The target is a four helix bundle protein.

Target sequence: MERNSLNSLGVYRKSLALRDMSEAVAAYFAQNREILSLRKIDSFRDDISKSLLADADLITKEVEQAALSNCHSSRMRSLSYVNIMTRNILAYCNGLERDGVKEKEYLNLLRREIRIFRVSFKKWRKSLINKND

Starting nanobody (VHH), numbered sequentially along the chain: EVQLVESGGGLVKPGGSLRLSCAASGFTISSYNMAWFRQAPGKEREFVSAIFWSGSILYARSVKGRFTISRDNAKNSLYLQMNSLRAEDTAVYYCAASAPDDSGKFLSSPQYWGQGTLVTVSS

Predicted complex (target, then binder):
Amino acid sequence: MERNSLNSLGVYRKSLALRDMSEAVAAYFAQNREILSLRKIDSFRDDISKSLLADADLITKEVEQAALSNCHSSRMRSLSYVNIMTRNILAYCNGLERDGVKEKEYLNLLRREIRIFRVSFKKWRKSLINKND
Amino acid sequence: EVQLVESGGGLVKPGGSLRLSCAASGFTISSYNMAWFRQAPGKEREFVSAIFWSGSILYARSVKGRFTISRDNAKNSLYLQMNSLRAEDTAVYYCAASAPDDSGKFLSSPQYWGQGTLVTVSS
Repeated sequence: MERNSLNSLGVYRKSLALRDMSEAVAAYFAQNREILSLRKIDSFRDDISKSLLADADLITKEVEQAALSNCHSSRMRSLSYVNIMTRNILAYCNGLERDGVKEKEYLNLLRREIRIFRVSFKKWRKSLINKND
Repeated sequence: EVQLVESGGGLVKPGGSLRLSCAASGFTISSYNMAWFRQAPGKEREFVSAIFWSGSILYARSVKGRFTISRDNAKNSLYLQMNSLRAEDTAVYYCAASAPDDSGKFLSSPQYWGQGTLVTVSS
């Protein structure tokens, strides 16, 4: 597909929504610490926040790459990466919840965006596998 | 040029209601992430509510159930319905906006701010 059609692609728009919610969650949990006391556990939330942002951003880029690619094997690899990174983001939500964060509302909104994205992605991936090259 | 103009602030007694408005110009409100923040005297500015361009809505714990964020695309305006107001809601309320861009910095660093509208909750 062409680049100027990308912004009307439903799965791409949902990947942007997932990225924006991931930013909100990362910003909320990353800024909460005073940099004092012995903190091997305190860096856990910072690491999760960075990983969450990185994976959410990569999802949008891999969806874009799969949508624009003319190479079937490159397209299939990008689709596999999206799957892995989406599972990672769910694991980050579970890890933050196990670490005892109080504002579960933010995690539940992110989980909702993950579900919405995954439904759209599975339908889109199926359409690409069936595409006649 | 992007502009955000808040209105609807005023004096209200505890338990009362107010509706804040934010008129947007220079962009289409449904294409942007929109939020309300507030700042009480002597305190840091704090998040109140957001409506993302995707339609998702987020509330701070302190206002959930009492405040409702909405937008009217025909009027290109953002609203905050504030019910069951308390003295601790006294603050200058700010409208904020960011395009959904690659930076992912909406709530931490909004691109655009209004000038604020004062809400005073007092007997």

All structures and binding changes here are computed by a prediction model, not measured in the lab.

Round 1 makes the edit L58N in CDR2, where Leu58 rests against the target's Tyr106 and Leu109. Predicted affinity falls, and the starting design remains the current lead. The model cannot place the variant reliably, but a polar amide is probably a poor substitute for leucine on this hydrophobic patch.

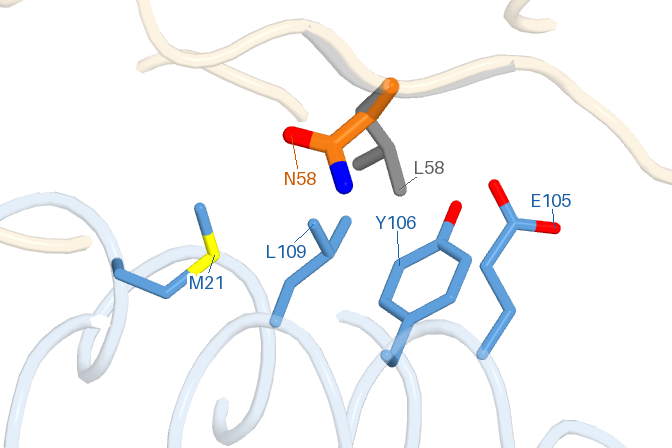
L58N, with the old side chain in gray, the new one in orange, and target Met21, Glu105, Tyr106 and Leu109 in blue. Throughout, dashed lines are the polar contacts of just the one model drawn; the text goes by what most predictions agree on, which may be fewer bonds.

Round 2 tries D102S in CDR3, where Asp102 forms a salt bridge with target Arg19. The variant comes out ahead in the prediction and becomes the current lead. A backbone hydrogen bond now links Ser102 to Arg19. A small neutral residue may let the loop settle more comfortably, though the contacts alone do not explain why giving up a salt bridge helps.

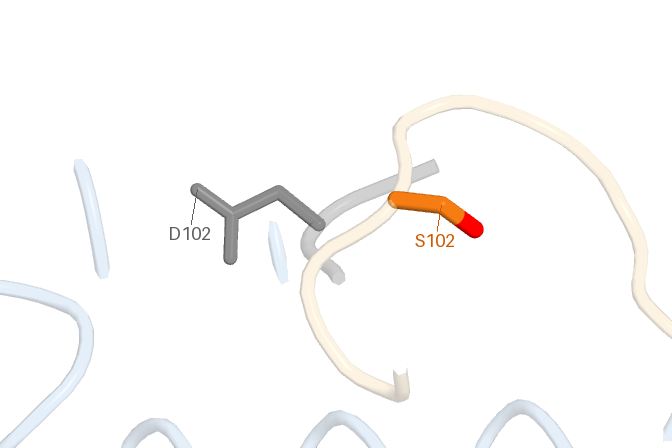
The D102S edit in the binder.

Round 3 tests Y59W in CDR2. Tyr59 is joined to target Tyr106 by a backbone hydrogen bond. Predicted binding is weaker, and the edit is dropped. No dependable pose emerges; the larger indole may disturb the backbone alignment that this bond needs.

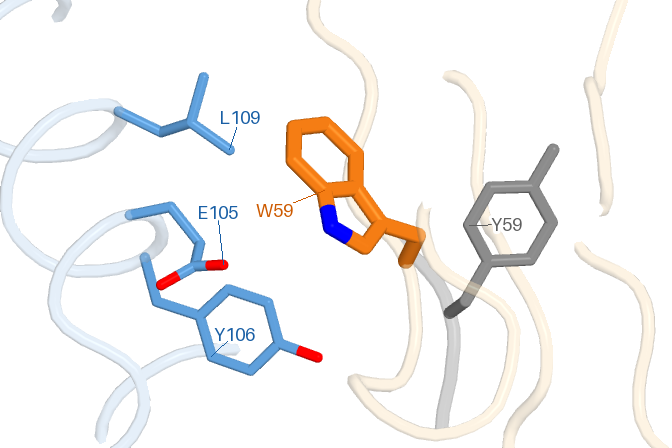
Y59W beside target Glu105, Tyr106 and Leu109.

Round 4 introduces F52R in CDR2, replacing a ring that lies against target Asp20, Met21 and Ala24. The variant is far inferior by the score, so Phe52 stays. Its placement is uncertain. Arginine could in principle pair with Asp20, but burying a charge beside the nonpolar Met21 and Ala24 is likely to be costly.

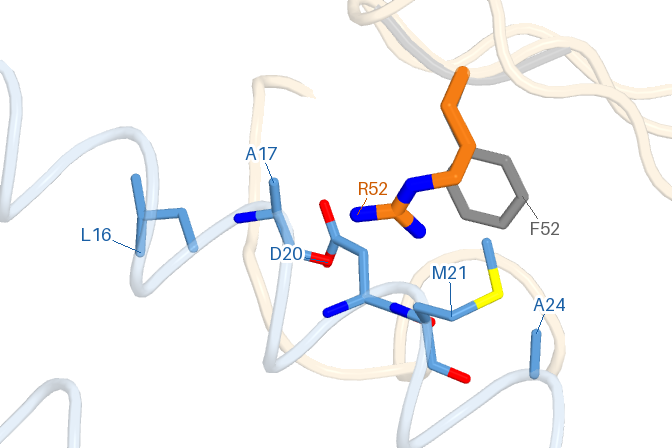
F52R with target Leu16, Ala17, Asp20, Met21 and Ala24.

Round 5 combines I57T+D101R. Ile57 in CDR2 only grazes target Leu109, and Asp101 in CDR3 has marginal contact with target Asn7 and Leu16. The pair comes out behind the current lead in the prediction. Without a trustworthy pose, the loss could reflect the more polar side chain at 57, the charge reversal at 101, or both.

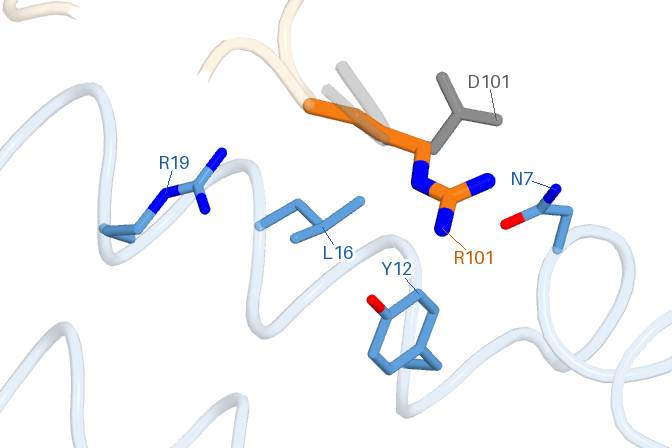
D101R near target Asn7, Tyr12, Leu16 and Arg19.

Round 6 makes S56A+L107G. Ser56 in CDR2 hydrogen bonds to target Glu113, while Leu107 in CDR3 sits on target Ala24 and has a backbone hydrogen bond to Glu23. Predicted affinity falls sharply, and neither edit is kept. The model finds no convincing arrangement. Glycine removes a hydrophobic side chain and may loosen CDR3, while alanine removes a bonding hydroxyl, and the two effects cannot be separated.

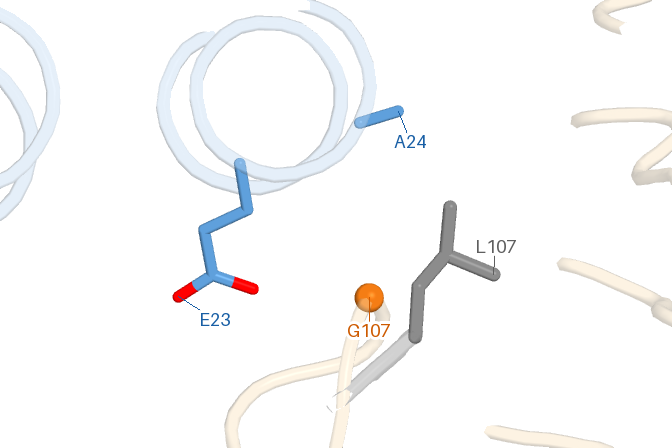
L107G opposite target Glu23 and Ala24.

Round 7 pairs W53D+L107S. Trp53 in CDR2 lies against target Arg13 and Ala17, and Leu107 again meets target Glu23 and Ala24. Predicted binding is much weaker than for the current lead. There is no reliable pose to inspect, but both edits exchange a large hydrophobic side chain for a small polar one, so lost packing is a plausible cause.

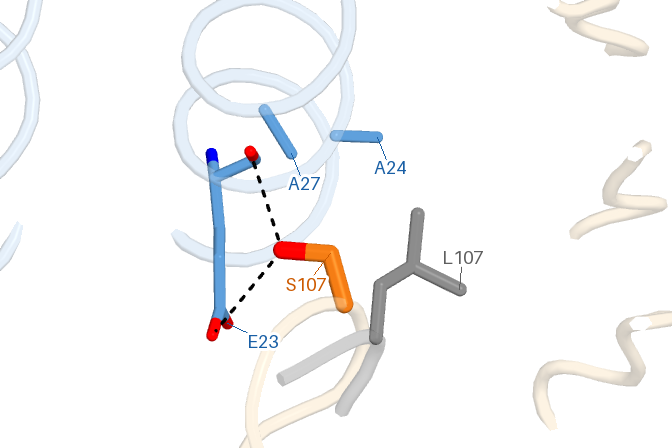
L107S with target Glu23, Ala24 and Ala27.

Round 8 tests F52Y+D101R. Phe52 covers target Asp20, Met21 and Ala24, and Asp101 just reaches target Asn7 and Leu16. The variant comes out far behind in the prediction and is set aside. Its binding mode is unresolved. The drop exceeds that of round 5, which shares D101R, hinting that the added hydroxyl at 52 is unwelcome, although neither edit is tested alone.

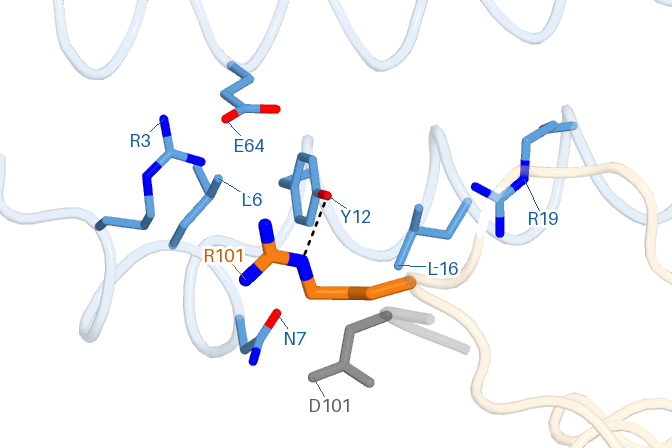
D101R among target residues including Asn7, Tyr12, Leu16 and Arg19.

Round 9 makes F52L+S56G, changing the ring that contacts target Asp20, Met21 and Ala24 and the serine bonded to target Glu113. Predicted affinity rises greatly, and both edits join D102S in the current lead. Leu52 packs against target Met21, which Gly56 only brushes. Elsewhere, binder Arg61 stops packing against target Glu103, and binder Ser108 loses its hydrogen bond to target Glu23. These thinner contacts do not explain the gain. Two smaller residues may let CDR2 fit the helices better, but neither can take the credit alone.

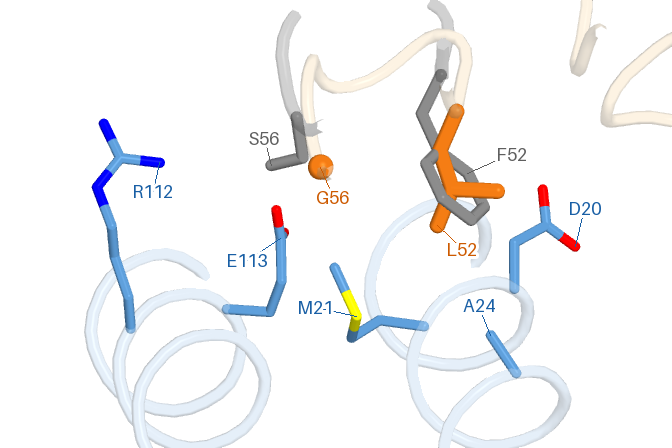
F52L+S56G with target Asp20, Met21, Ala24, Arg112 and Glu113.

Round 10 tries L52H+F106L. Leu52 rests on target Met21, and Phe106 in CDR3 lightly touches target Asp20, Glu23 and Ala24. The variant is inferior by the score and is not carried forward. His52 contacts target Ala17, Asp20 and Met21 and hydrogen bonds to Asp20, which Leu106 also meets. Other contacts appear, but binder Trp53 loses its packing on target Leu16 and its bond to Asp20, and binder Pro100 loses its backbone bond to target Arg19. Histidine may be competing with Trp53 for the same aspartate.

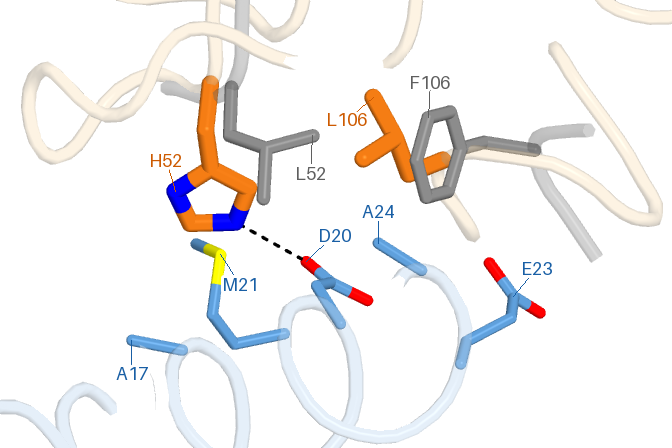
L52H+F106L beside target Ala17, Asp20, Met21, Glu23 and Ala24.

Round 11 introduces P100D in CDR3, where Pro100 makes a backbone hydrogen bond to target Arg19. Predicted binding is far weaker, so proline stays. Asp100 forms a salt bridge with target Arg13, and the backbone bond to Arg19 passes to binder Asp101. At target Glu23, binder Ser108 gains a hydrogen bond while binder Lys105 loses its packing. The shifts suggest that proline holds the loop in a shape worth more than the new charge pair.

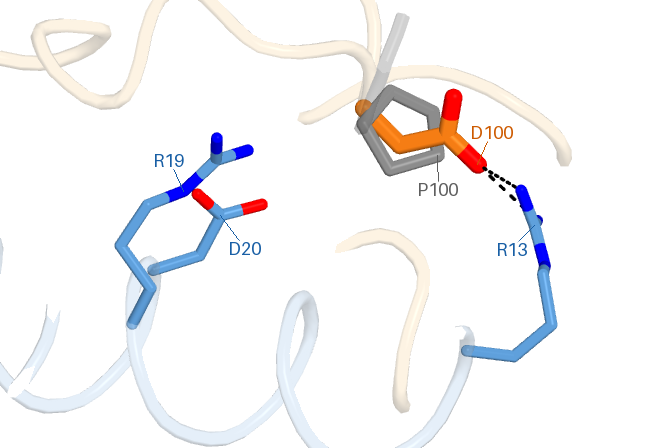
P100D near target Arg13, Arg19 and Asp20.

Round 12 combines D101E+F106M. Asp101 skims target Asn7, Leu16 and Arg19, and Phe106 skims target Asp20, Glu23 and Ala24. The variant is superior by the score and becomes the current lead. Glu101 lies against target Asn7 and forms a salt bridge with Arg13. Met106 settles on target Asp20 and Ala24, with a backbone hydrogen bond to Glu23. Binder Leu58 also gains target Met21, and framework Arg61 packs against and bonds to target Asn32. Glutamate's extra reach and methionine's flexibility may both help, but their shares are unknown.

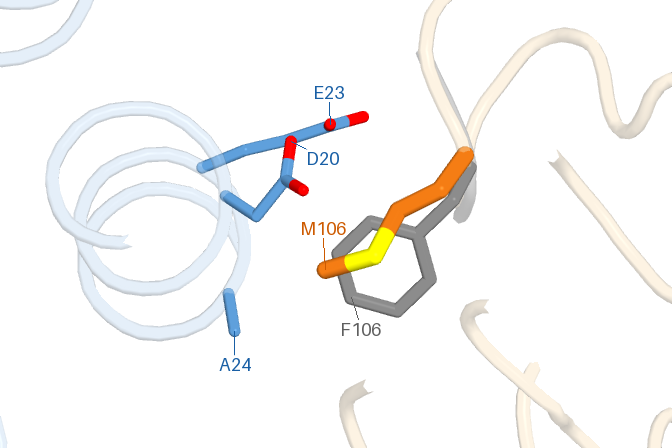
F106M with target Asp20, Glu23 and Ala24.

Round 13 makes Y59K+P100K. Tyr59 has its backbone bond to target Tyr106, while Pro100 now rests on target Leu16 as well as bonding to Arg19. Predicted affinity falls steeply, and both edits are dropped. The complex cannot be modelled with confidence. Losing proline's rigidity would fit round 11, and a lysine near the target's Arg13 and Arg19 may be repelled, though Y59K could also contribute.

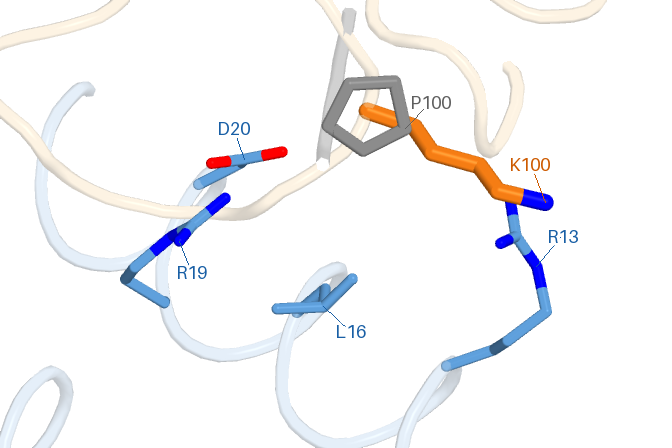
P100K beside target Arg13, Leu16, Arg19 and Asp20.

Round 14 tests L52Y+K105R. In the current lead, Leu52 contacts target Asp20 and Met21, and Lys105 in CDR3 lies along target Glu23. The pair comes out behind in the prediction. Tyr52 meets target Asp20 and Ala24 but leaves Met21, while Arg105 keeps Glu23, reaches target Leu53 and forms a salt bridge with target Asp57. Binder Trp53 and Leu58 lose their packing on target Leu16 and Met21, respectively, and binder Arg61 loses its bond to target Asn32. A bulky polar ring at 52 may displace CDR2 enough to outweigh the added contacts.

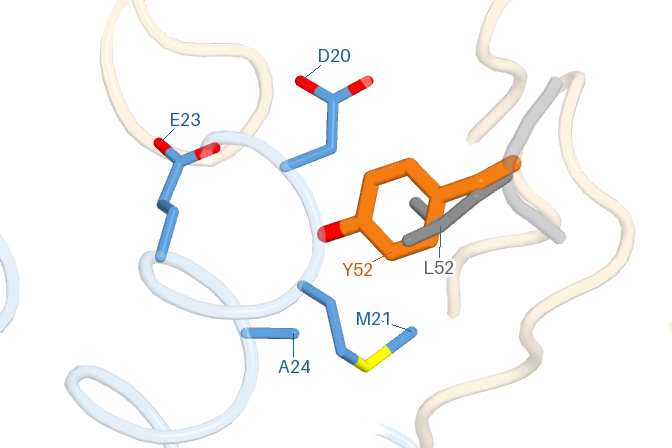
L52Y with target Asp20, Met21, Glu23 and Ala24.

Round 15 tries L107F. Leu107 sits against target Glu23 and Ala24, with a backbone bond to Glu23. Predicted binding is about the same, and the current lead stands. Phe107 keeps those contacts and adds target Ala27, but binder Leu58 loses target Met21 and binder Arg61 loses target Asn32. There seems to be room for a larger hydrophobic residue, with gains and losses roughly cancelling.

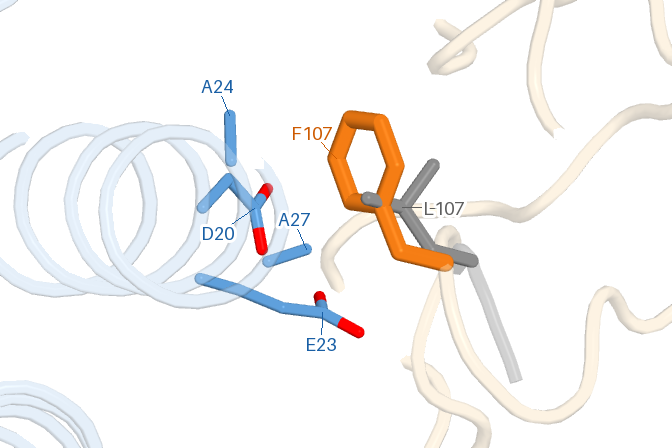
L107F opposite target Asp20, Glu23, Ala24 and Ala27.

Round 16 applies Y59W to the current lead, in which Tyr59 still has its backbone bond to target Tyr106. The variant is far inferior by the score. Trp59 keeps the bond and packs against target Glu105, Tyr106 and Leu109, and the framework picks up contacts with target Tyr28 and Glu103. However, binder Trp53 loses target Leu16 and its bond to Asp20, and binder Arg61 loses its bond to target Asn32. As suspected in round 3, making room for the indole may shift the rest of CDR2.

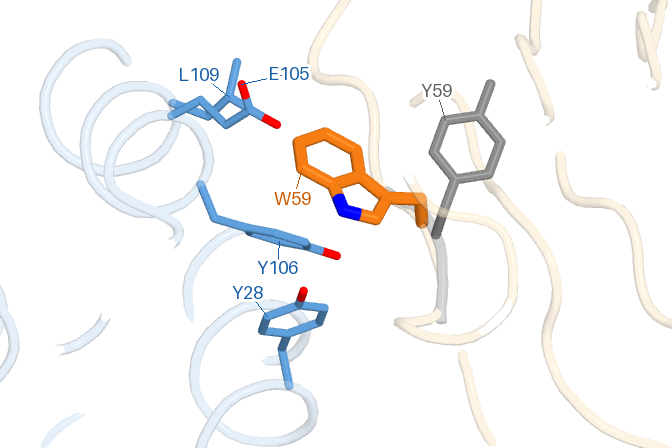
Y59W among target Tyr28, Glu105, Tyr106 and Leu109.

Round 17 pairs L58W+L107I. Leu58 touches target Met21, Ala24 and Tyr106, and Leu107 touches target Glu23 and Ala24. Predicted affinity falls, so both leucines stay. Trp58 retains Ala24 and Tyr106 but not Met21, while Ile107 holds Glu23 and trades Ala24 for target Ala27. Binder Lys105 gains a salt bridge with target Asp57, yet binder Trp53 and Met106 stop packing on target Leu16 and Asp20, respectively. Extra bulk at 58 or different branching at 107 may spoil the close fit.

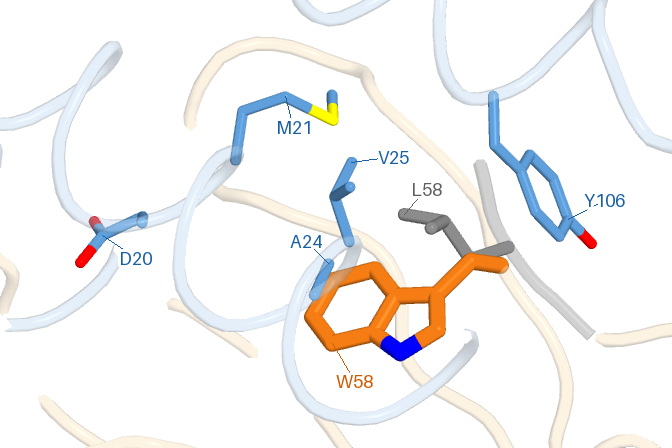
L58W with target Asp20, Met21, Ala24, Val25 and Tyr106.

Round 18 introduces K105L, replacing the lysine that lies along target Glu23. Predicted affinity is essentially unchanged, and the edit is not adopted. Leu105 contacts target Glu23 and Leu53. In the framework, Arg61 exchanges its hydrogen bond to target Asn32 for one to the backbone of Tyr28, and Lys64 stops packing on target Tyr106. Lysine's hydrocarbon stem may matter more at 105 than its charge.

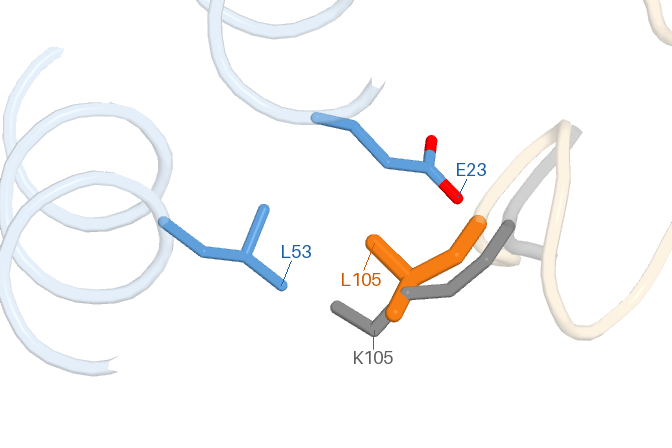
K105L beside target Glu23 and Leu53.

The best design overall is that of round 12, carrying F52L+S56G+D101E+D102S+F106M. Its predicted binding is far stronger than that of the start, and its interface is modelled with confidence.

Final sequence: EVQLVESGGGLVKPGGSLRLSCAASGFTISSYNMAWFRQAPGKEREFVSAILWSGGILYARSVKGRFTISRDNAKNSLYLQMNSLRAEDTAVYYCAASAPESSGKMLSSPQYWGQGTLVTVSS

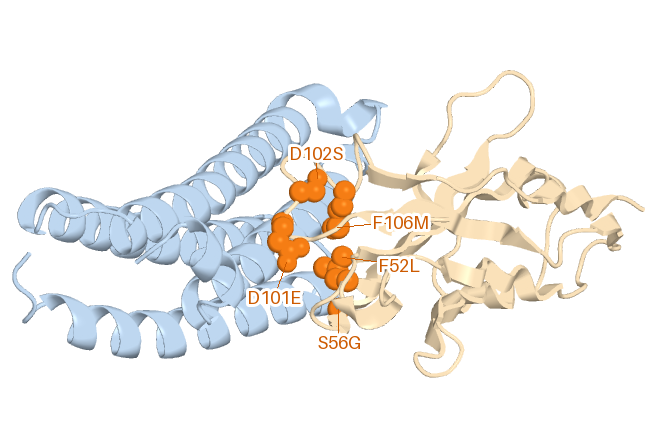
The final complex, with the target in pale blue, the binder in pale orange and the side chains that differ from the start as orange spheres.

The predictions favor a binder that lays CDR2 and CDR3 closely along the target helix from Arg13 to Ala24. Around target Met21 and Ala24, they prefer medium-sized hydrophobic side chains: leucine at binder positions 52 and 58, methionine at 106, and leucine or phenylalanine at 107. The support for Leu52 and Met106 comes from paired edits, with Gly56 and Glu101 respectively. Binder Trp53 appears to be an anchor, covering target Arg13, Leu16 and Ala17 and bonding to Asp20, and several variants that loosen it fall behind despite new contacts elsewhere.

In CDR3, the predictions favor a rigid Pro100, a Glu101 that reaches target Arg13, and a small neutral Ser102, while position 105 accepts lysine or leucine. Polar contacts complete the modelled site: binder Asn33 and Ser54 bond to target Asp20 and Glu113, binder Tyr59 has a backbone bond to target Tyr106, and framework Arg61 and Lys64 pair with target Glu103 and Glu105.

Single edits argue against arginine at binder position 52, asparagine at 58, tryptophan at 59 and aspartate at 100. With less certainty, paired edits also argue against polar rings at 52, aspartate at 53, tryptophan at 58, positive charge at 100 or 101, and very small residues at 107.